A binder at this site on a bacterial STAS domain-containing protein faced a mixed chemical problem. Adjacent arginines lay close to a pair of aspartates, while a nearby helix presented leucine, tryptophan and glutamine side chains. Covering such a surface meant accommodating both signs of charge alongside nonpolar and hydrogen-bonding groups.

Target sequence: MLKITSHHDPVRQDRSLLIEGRLAGPWVEELRTYCRRTCDDQLPCTRIDLSGVTFIDMDGKLLLTQLWQQGMELLASGCLTRCLVEDITKGSRTIPEGRHGDGTTCSRRSGLSQ

Starting antibody Fv: VH: QVQLQESGPGLVKPSETLSLTCTVSGFSRSNPVWHWVRQAPGKGLEWLGVIYKAGDTKYNTPFTSRLTISVDTSKNQFSLKLSSVTAADTAVYYCARNGLFPISHWGQGTLVTVSS VL: EIVLTQSPDFQSVTPKEKVTITCRASQSVSEDLHWYQQKPDQSPKLLIKHADMLQSGIPSRFSGSGSGTDFTLTINSLEAEDAATYYCQQDYGNINTFGQGTKLEIK

Here is the predicted structure of the unmutated complex.
């Protein structure tokens, strides 16, 4: 079950999305459809808050990657969702590589050591 | 109101590099995603590729070895370089943009002819 | 690569008639199928996004439908200014593609 809420910010003149629950299975397409219907150039969706997400499958990760590439900011506060955000945003080919370490960006930046 | 304008040479010799710049002006609230699309005379639209704000690119398969799209944020410009051109690369070249949604803003287009 | 095939390639139509243009995708694009109008010597113009969402400022005689692989653009009561080439486009895959186009001429 996925709950999707949009918030109109009259100061910024944009929208933010809050999602809660499981971004998996049929709920991935539900989020995609919601964005199609809710977001436009006149009142763009600029942020998606992942703090309430408890589980994400591969299709959910792919959708979030597409939204991020299209300019949406991904917001996270929990360990799971911070790790996911690091993986998505550091998977860009502009992300620096070669720092000595364990080889997982999520573990070093946002994950288990916090 | 976002406006896009292509600029660059209208004539390029075979085997050389076609180079175009798109200058962006006007106001937009959405983060831009930048595309190049071309149209050979009398033919349909052909998507070439895209550059995202983070600098990532995706190129249409036939162009992966010849195409470079880049952005200069200090000048509000993005550019196209297509190497090793032939007569088959003669086309009107459009720059275009979107945010989260499909391409919605197009430049006027510029004809580039590849000829000896 | 997702191939979009439009039908017909060309149609000559009398004003006030209904026109139907189809677009078939080689694999599902969900609802990520968009329609553009291009008049001679002009840039393309977005008419309909996400299969059926009519853009602001586009006359209500234009409509779209479909999902998955089969999509339709309909023009009810054709006007003379609708003479143009129409393209479908998908952005569901990593690589965007356009259909080959449908040219409408008005008698």
């Amino acid at each position: 079950m996925l709950k999707i809420t949009s918030h109109h910010d009259p100061v910024r003149q944009d929208r933010s999305l809050l999602i809660e629950g499981r971004l998996a299975g049929p709920w991935v397409e539900e989020l995609r459809t919601y964005c199609r219907r809710t977001c436009d150039d006149q009142l763009p969706c600029t942020r998606i808050d992942l703090s309430g997400v408890t589980f994400i499958d591969m299709d959910g990760k792919l959708l979030l990657t597409q939204l991020w590439q299209q300019g949406m900011e991904l917001l996270a506060s929990g360990c799971l969702t911070r790790c996911l955000v690091e993986d998505i945003t550091k998977g860009s080919r502009t992300i620096p590589e070669g720092r000595h370490g364990d080889g997982t960006t999520c573990s070093r930046r946002s994950g288990l050591s916090q | 109101q976002v406006q896009l304008q292509e600029s660059g040479p209208g004539l390029v010799k075979p085997s050389e590099t076609l180079s175009l710049t798109c200058t962006v002006s006007g106001f937009s609230r959405s983060n831009p995603v930048w595309h190049w699309v071309r149209q050979a005379p009398g033919k349909g639209l052909e998507w070439l590729g895209v550059i995202y704000k983070a600098g990532d690119t995706k190129y249409n398969t036939p162009f992966t070895s010849r195409l470079t799209i880049s952005v200069d944020t200090s000048k509000n410009q993005f550019s196209l370089k297509l190497s090793s051109v032939t007569a088959a690369d003669t086309a009107v070249y459009y720059c275009a943009r979107n945010g989260l949604f499909p391409i919605s803003h197009w430049g006027q287009g510029t004809l580039v002819t590849v000829s000896s | 690569e997702i191939v979009l095939t439009q039908s017909p390639d060309f149609q000559s139509v009398t004003p006030k008639e209904k026109v139907t243009i189809t677009c078939r995708a080689s694999q599902s694009v969900s609802e990520d199928l968009h329609w553009y109008q291009q008049k001679p010597d002009q840039s393309p113009k977005l008419l309909i996004k996400h299969a059926d969402m009519l853009q602001s400022g586009i006359p209500s005689r234009f409509s779209g439908s479909g999902s998955g692989t089969d999509f339709t653009l309909t023009i009810n009561s054709l006007e003379a200014e609708d003479a143009a080439t129409y393209y479908c486009q998908q952005d569901y895959g990593n690589i965007n593609t356009f259909g080959q186009g449908t040219k409408l001429e008005i008698k």

All structures and outcomes described here were computed predictions, not laboratory measurements. Binder residues carry H: or L: for the heavy or light chain, target residues have no prefix, and numbering is sequential along each chain. Each variant was compared with its parent, the best design up to that point.

## Variant 1

With arginine in place of H:Tyr52 and phenylalanine in place of L:Asp32, predicted binding was worse than the parent's. The tyrosine had rested against Gln69, and the arginine hydrogen-bonded to the backbone of Trp68 and Gln69. The phenylalanine met Gln66 in a shifted pose but could not replace the aspartate's salt bridge to Arg36, a loss that may have outweighed the new bonds.

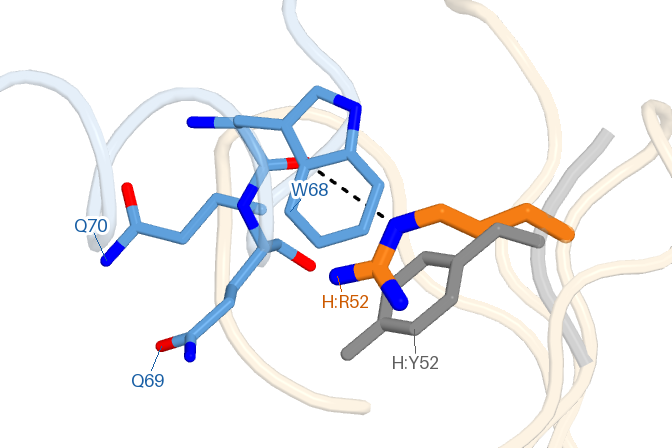
Arginine in place of H:Tyr52 near Trp68, Gln69 and Gln70, with the old side chain overlaid in gray, the new in orange and target residues in blue. Each close-up shows one of several predicted models, with close polar atoms joined by dashes; the text follows the consensus of the predictions, so the two can differ.

## Variant 2

In the presence of serine in place of H:Asn98 and isoleucine in place of L:Met53, modelled binding appeared greatly enhanced. The asparagine had only grazed Gln70, and the serine made no stable contact. The isoleucine lay against Arg37, whereas the methionine had met Arg36. Elsewhere, H:Lys53 reached Trp68 and H:Leu100 moved from Cys39 to Cys45. Neither substitution could be credited alone, and both were carried forward.

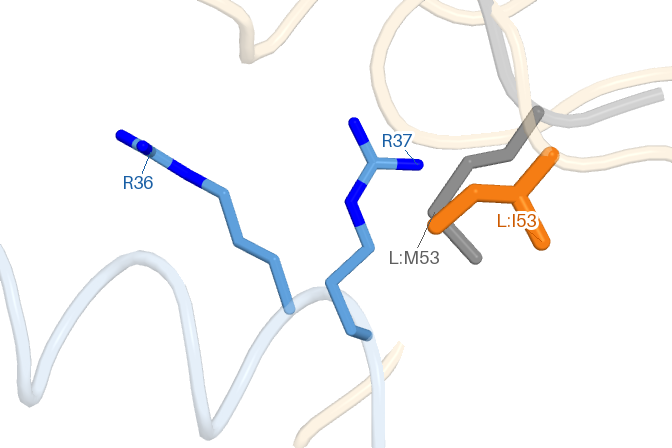
Isoleucine in place of L:Met53, with Arg36 and Arg37.

## Variant 3

For glycine in place of H:Ser28, aspartate in place of H:Arg29 and serine in place of L:Asp52, predicted binding deteriorated. H:28 made no lasting contact in either form. The arginine's hydrogen bond to the Arg12 backbone disappeared, as did the salt bridge from L:Asp52 to Arg37, and either loss may have contributed.

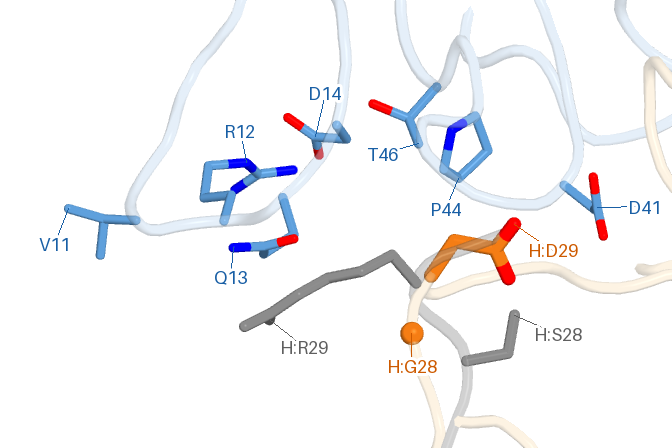
Aspartate in place of H:Arg29 and glycine in place of H:Ser28, near Arg12, Gln13, Pro44 and Thr46.

## Variant 4

Alanine in place of H:Val33, with leucine in place of H:Tyr52, was predicted to be detrimental to binding. The alanine lost the valine's contact with Gln70, the leucine only brushed Gln69, and hydrogen bonds from H:Asn31 and H:Asp56 lapsed. Shrinking both side chains together probably loosened the fit against this helix.

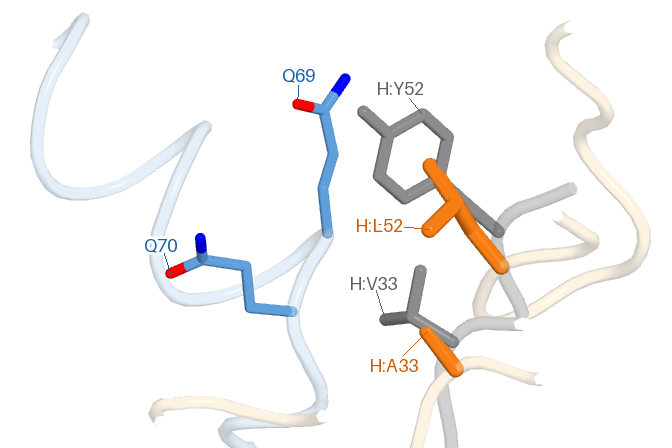
Leucine in place of H:Tyr52 and alanine in place of H:Val33, with Gln69 and Gln70.

## Variant 5

With leucine in place of H:Tyr52, glycine in place of H:Ala54 and threonine in place of H:Ser104, computed binding was better than the parent's. Here, with H:Val33 present, the leucine kept contact with Gln69. The glycine largely relinquished Trp68, but neighbouring H:Lys53 gained a backbone-to-backbone hydrogen bond with Gln69, perhaps through added loop flexibility. The threonine hydrogen-bonded to Asp41, where the serine had lacked a stable partner. All three substitutions entered the parent.

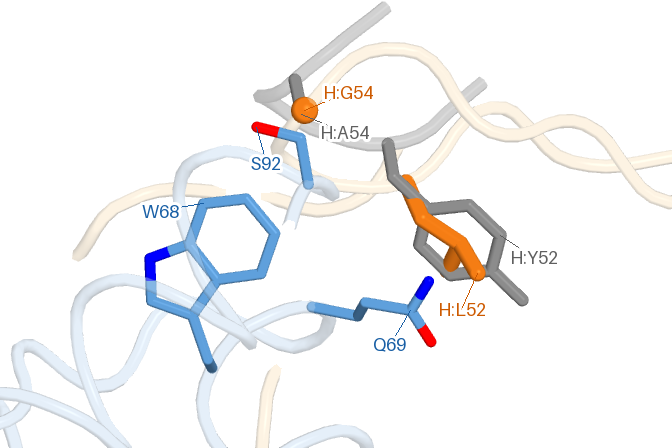
Leucine in place of H:Tyr52 and glycine in place of H:Ala54, near Trp68 and Gln69.

## Variant 6

With glycine in place of each of H:Arg29, H:His105 and L:Asp52, modelled binding appeared diminished. The arginine had engaged Gln13 and Pro44, the histidine had hydrogen-bonded to Asp41, and the aspartate had paired with Arg37. The glycines preserved none of these contacts, which plausibly explained the decline.

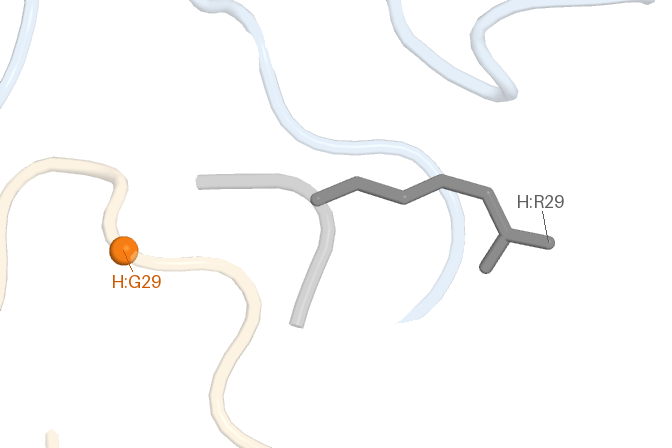
Glycine in place of H:Arg29, with no target residue near enough to be drawn.

## Variant 7

For valine in place of H:Gly54, methionine in place of H:Leu100 and glutamine in place of L:Asp32, predicted binding deteriorated sharply. The valine gained contact with Trp68, and the methionine kept the leucine's contacts with Leu67, Gln70 and Met72 while trading Cys45 for Cys35 and Cys39. The clearer losses were polar: the salt bridge from L:Asp32 to Arg36 and the hydrogen bond from H:Thr104 to Asp41. Added nonpolar contact apparently did not compensate.

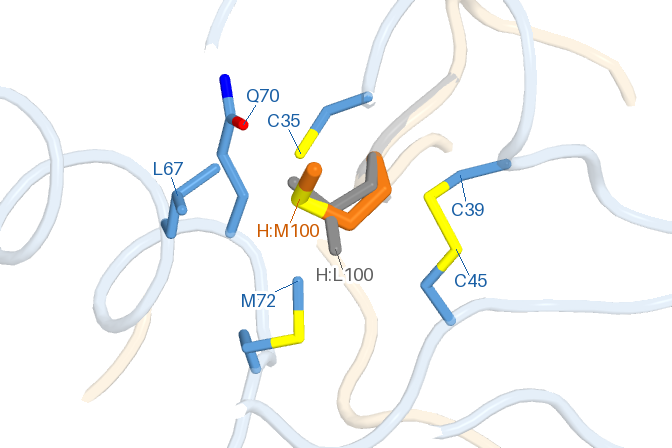
Methionine in place of H:Leu100, among Cys35, Cys39, Cys45, Leu67, Gln70 and Met72.

## Variant 8

Glycine in place of H:Pro32, glutamine in place of H:Gly99 and tryptophan in place of H:Phe101 were together predicted to be about neutral for binding. H:32 remained without a stable contact. The glutamine bonded to the Cys45 backbone, and the aromatic side chain moved from Asp40 and Asp41 to Gln66, Leu67 and Gln70. These gains may have been offset by losses that included the salt bridge from H:Arg97 to Asp41. The parent was retained.

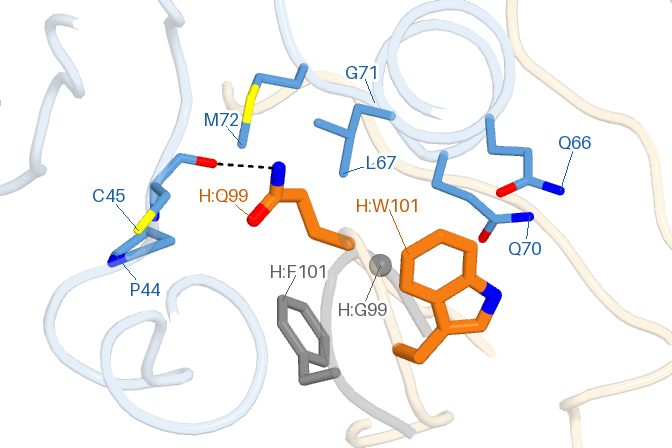
Tryptophan in place of H:Phe101 and glutamine in place of H:Gly99, near Cys45, Gln66, Leu67 and Gln70.

## Variant 9

With glutamine in place of both H:Leu52 and H:Arg97, and glutamate in place of H:Gly54, computed binding was far worse than the parent's. H:Gln52 added hydrogen bonds to the backbone of Trp68 and Gln69, but H:Lys53 lost its hold on those residues and the glutamate found no partner. The salt bridge from H:Arg97 to Asp41 also vanished. Variant 8 had tolerated losing that bridge, so disturbance around H:Lys53 probably contributed.

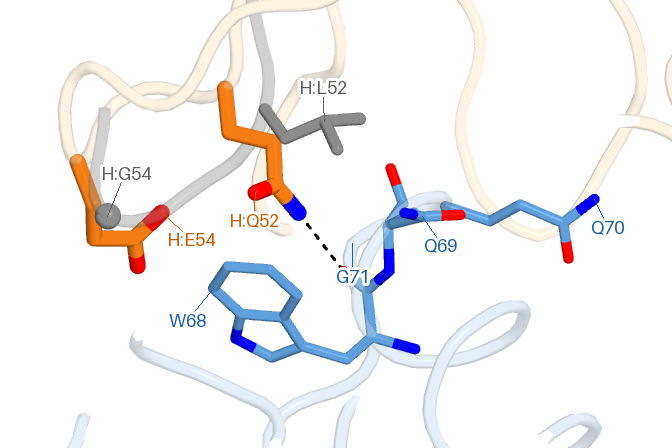
Glutamine in place of H:Leu52 and glutamate in place of H:Gly54, beside Trp68 to Gly71.

## Variant 10

In the presence of serine in place of H:Asn31, histidine in place of H:Lys53 and tryptophan in place of H:Leu100, modelled binding appeared diminished. The serine lacked the asparagine's hydrogen bond to the Gly71 backbone, and the histidine kept Trp68 and Gln69 but lost Gly71. The tryptophan spread to Cys35, Cys39, Leu63 and Gln66 while leaving Cys45 and Met72, suggesting that it could not sit where the leucine had.

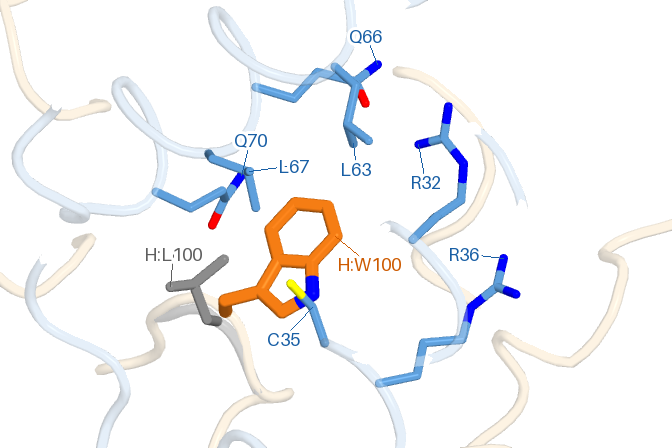
Tryptophan in place of H:Leu100, near Cys35, Leu63, Gln66, Leu67 and Gln70.

## Variant 11

For tyrosine in place of L:Ser30 and glutamine in place of L:Asp52, predicted binding deteriorated. The serine had only skimmed Arg36, and the tyrosine made no lasting contact. Loss of the aspartate's salt bridge to Arg37, which neutral glutamine could not supply, was the likelier cause.

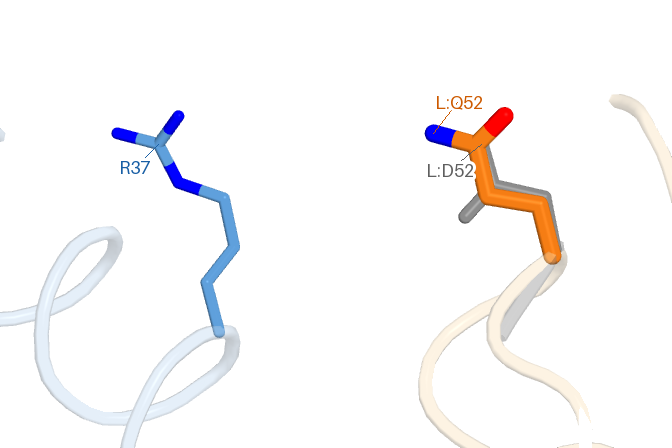
Glutamine in place of L:Asp52, with Arg37.

## Variant 12

Arginine in place of H:Ser30, proline in place of H:Gly54 and tyrosine in place of H:Phe101 were predicted to be strongly detrimental to binding. In the parent, the serine had touched Pro44, the glycine had grazed Trp68, and the phenylalanine had covered Asp40 and Asp41. The variant could not be placed reliably on the target, so contacts offered no explanation.

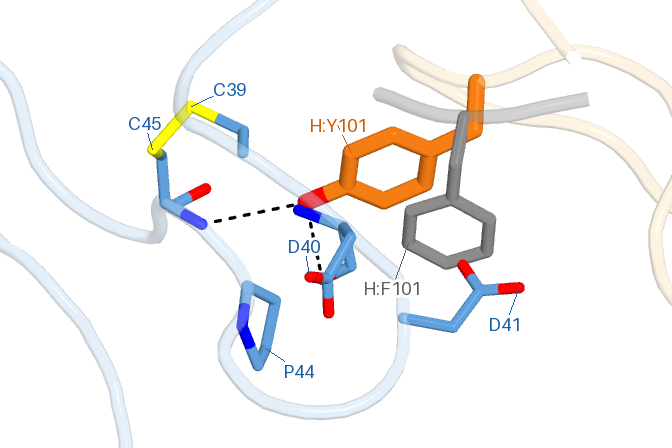
Tyrosine in place of H:Phe101, drawn with Cys39, Asp40, Asp41, Pro44 and Cys45.

## Variant 13

With aspartate in place of H:Leu100, asparagine in place of H:Phe101 and glutamine in place of L:Ile53, computed binding was far worse than the parent's. The pose shifted, and the aspartate lay near the like charge of Asp41, without the leucine's contacts to Leu67 and Met72. The asparagine hydrogen-bonded to Asp41, but H:Arg97 lost its salt bridge there, and the glutamine scarcely reached Arg37. Repulsion and lost nonpolar contact probably both contributed.

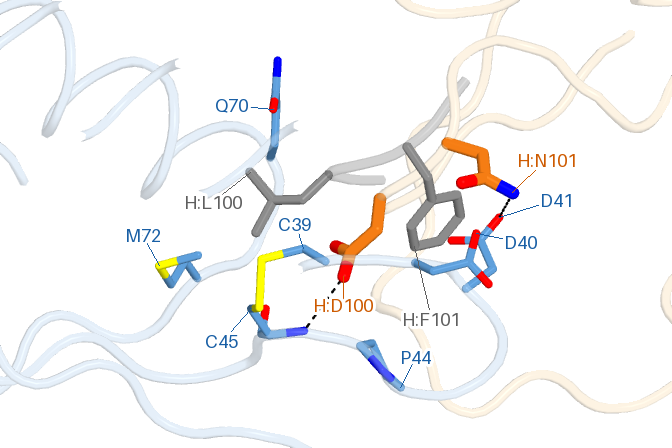
Aspartate in place of H:Leu100 and asparagine in place of H:Phe101, near Cys39, Asp40, Asp41, Pro44 and Cys45.

## Variant 14

With lysine in place of H:Arg29, proline in place of H:His105 and glutamate in place of L:Lys49, modelled binding appeared greatly diminished. H:29 lost Gln13 and Pro44, and H:105 lost its hydrogen bond to Asp41. The framework residue L:Lys49 had bonded to the Cys39 backbone and formed a salt bridge with Asp40, whereas the glutamate merely brushed Arg36. Charge reversal beside this acidic patch was a plausible contributor.

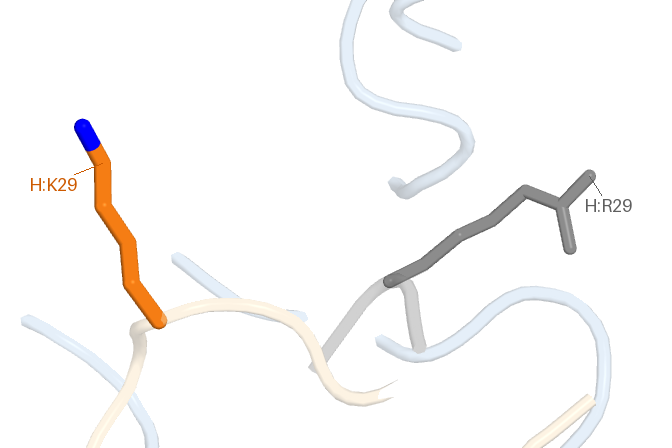
Lysine in place of H:Arg29, with no target residue within drawing range.

## Variant 15

For valine in place of H:Arg29, arginine in place of H:Lys53 and tryptophan in place of H:Phe101, predicted binding persisted essentially unchanged. The valine gave up Gln13 and Pro44, and H:Ser30 and H:Asn31 also lost contacts. In apparent compensation, the new arginine paired with Glu73 and bonded to the Met72 backbone, while the tryptophan kept Asp40 and Asp41 and added Pro44. These substitutions were not carried forward.

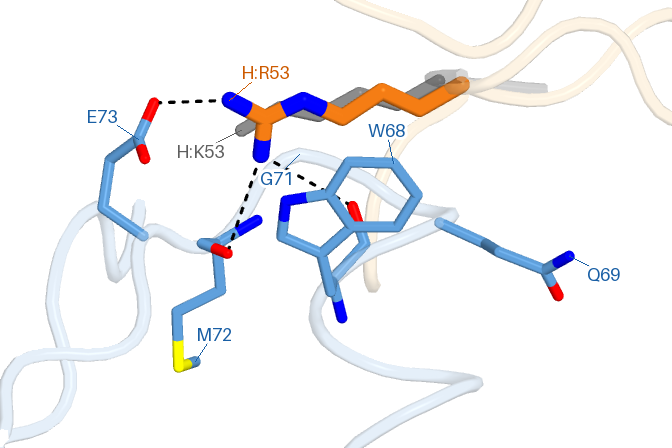
Arginine in place of H:Lys53, with Trp68, Gln69, Gly71, Met72 and Glu73.

## The resulting design

Variant 5 was the best overall and was predicted to bind far better than the starting Fv. It differed from the start by H:Leu52, H:Gly54, H:Ser98, H:Thr104 and L:Ile53, and its interface was modelled with confidence.

Final sequence: VH: QVQLQESGPGLVKPSETLSLTCTVSGFSRSNPVWHWVRQAPGKGLEWLGVILKGGDTKYNTPFTSRLTISVDTSKNQFSLKLSSVTAADTAVYYCARSGLFPITHWGQGTLVTVSS VL: EIVLTQSPDFQSVTPKEKVTITCRASQSVSEDLHWYQQKPDQSPKLLIKHADILQSGIPSRFSGSGSGTDFTLTINSLEAEDAATYYCQQDYGNINTFGQGTKLEIK

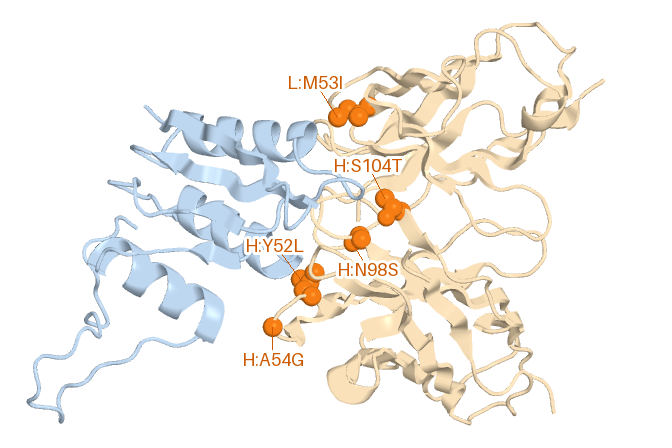
The final complex, with the target in pale blue, the binder in pale orange and side chains that differ from the start as orange spheres.

Because substitutions came in groups, preferences at single positions remained inferences. The predictions favored complementary charges on the light chain: L:Asp32 against Arg36, L:Asp52 against Arg37 and L:Lys49 against Asp40. Every variant that replaced one of these fared worse. L:Ile53 added nonpolar contact with Arg37, while H:Arg97, H:Thr104 and H:His105 supplied positive charge or hydrogen bonds to Asp41.

For the less charged surface, the predictions favored leucine at H:100 against Cys45, Leu67 and Met72, valine at H:33 against Gln70, and a loop of H:Leu52, H:Lys53 and H:Gly54 that bonded to the Gln69 backbone. Phenylalanine or tryptophan served at H:101, and lysine or arginine at H:53. H:Arg29 could be replaced when contacts were gained elsewhere.

The predictions argued against removing or reversing the light-chain charges, placing an acid near Asp40 and Asp41, and shrinking H:33 and H:52 together. Valine, glutamate and proline at H:54 each appeared only in variants that fared far worse, so a small residue was the safer choice there.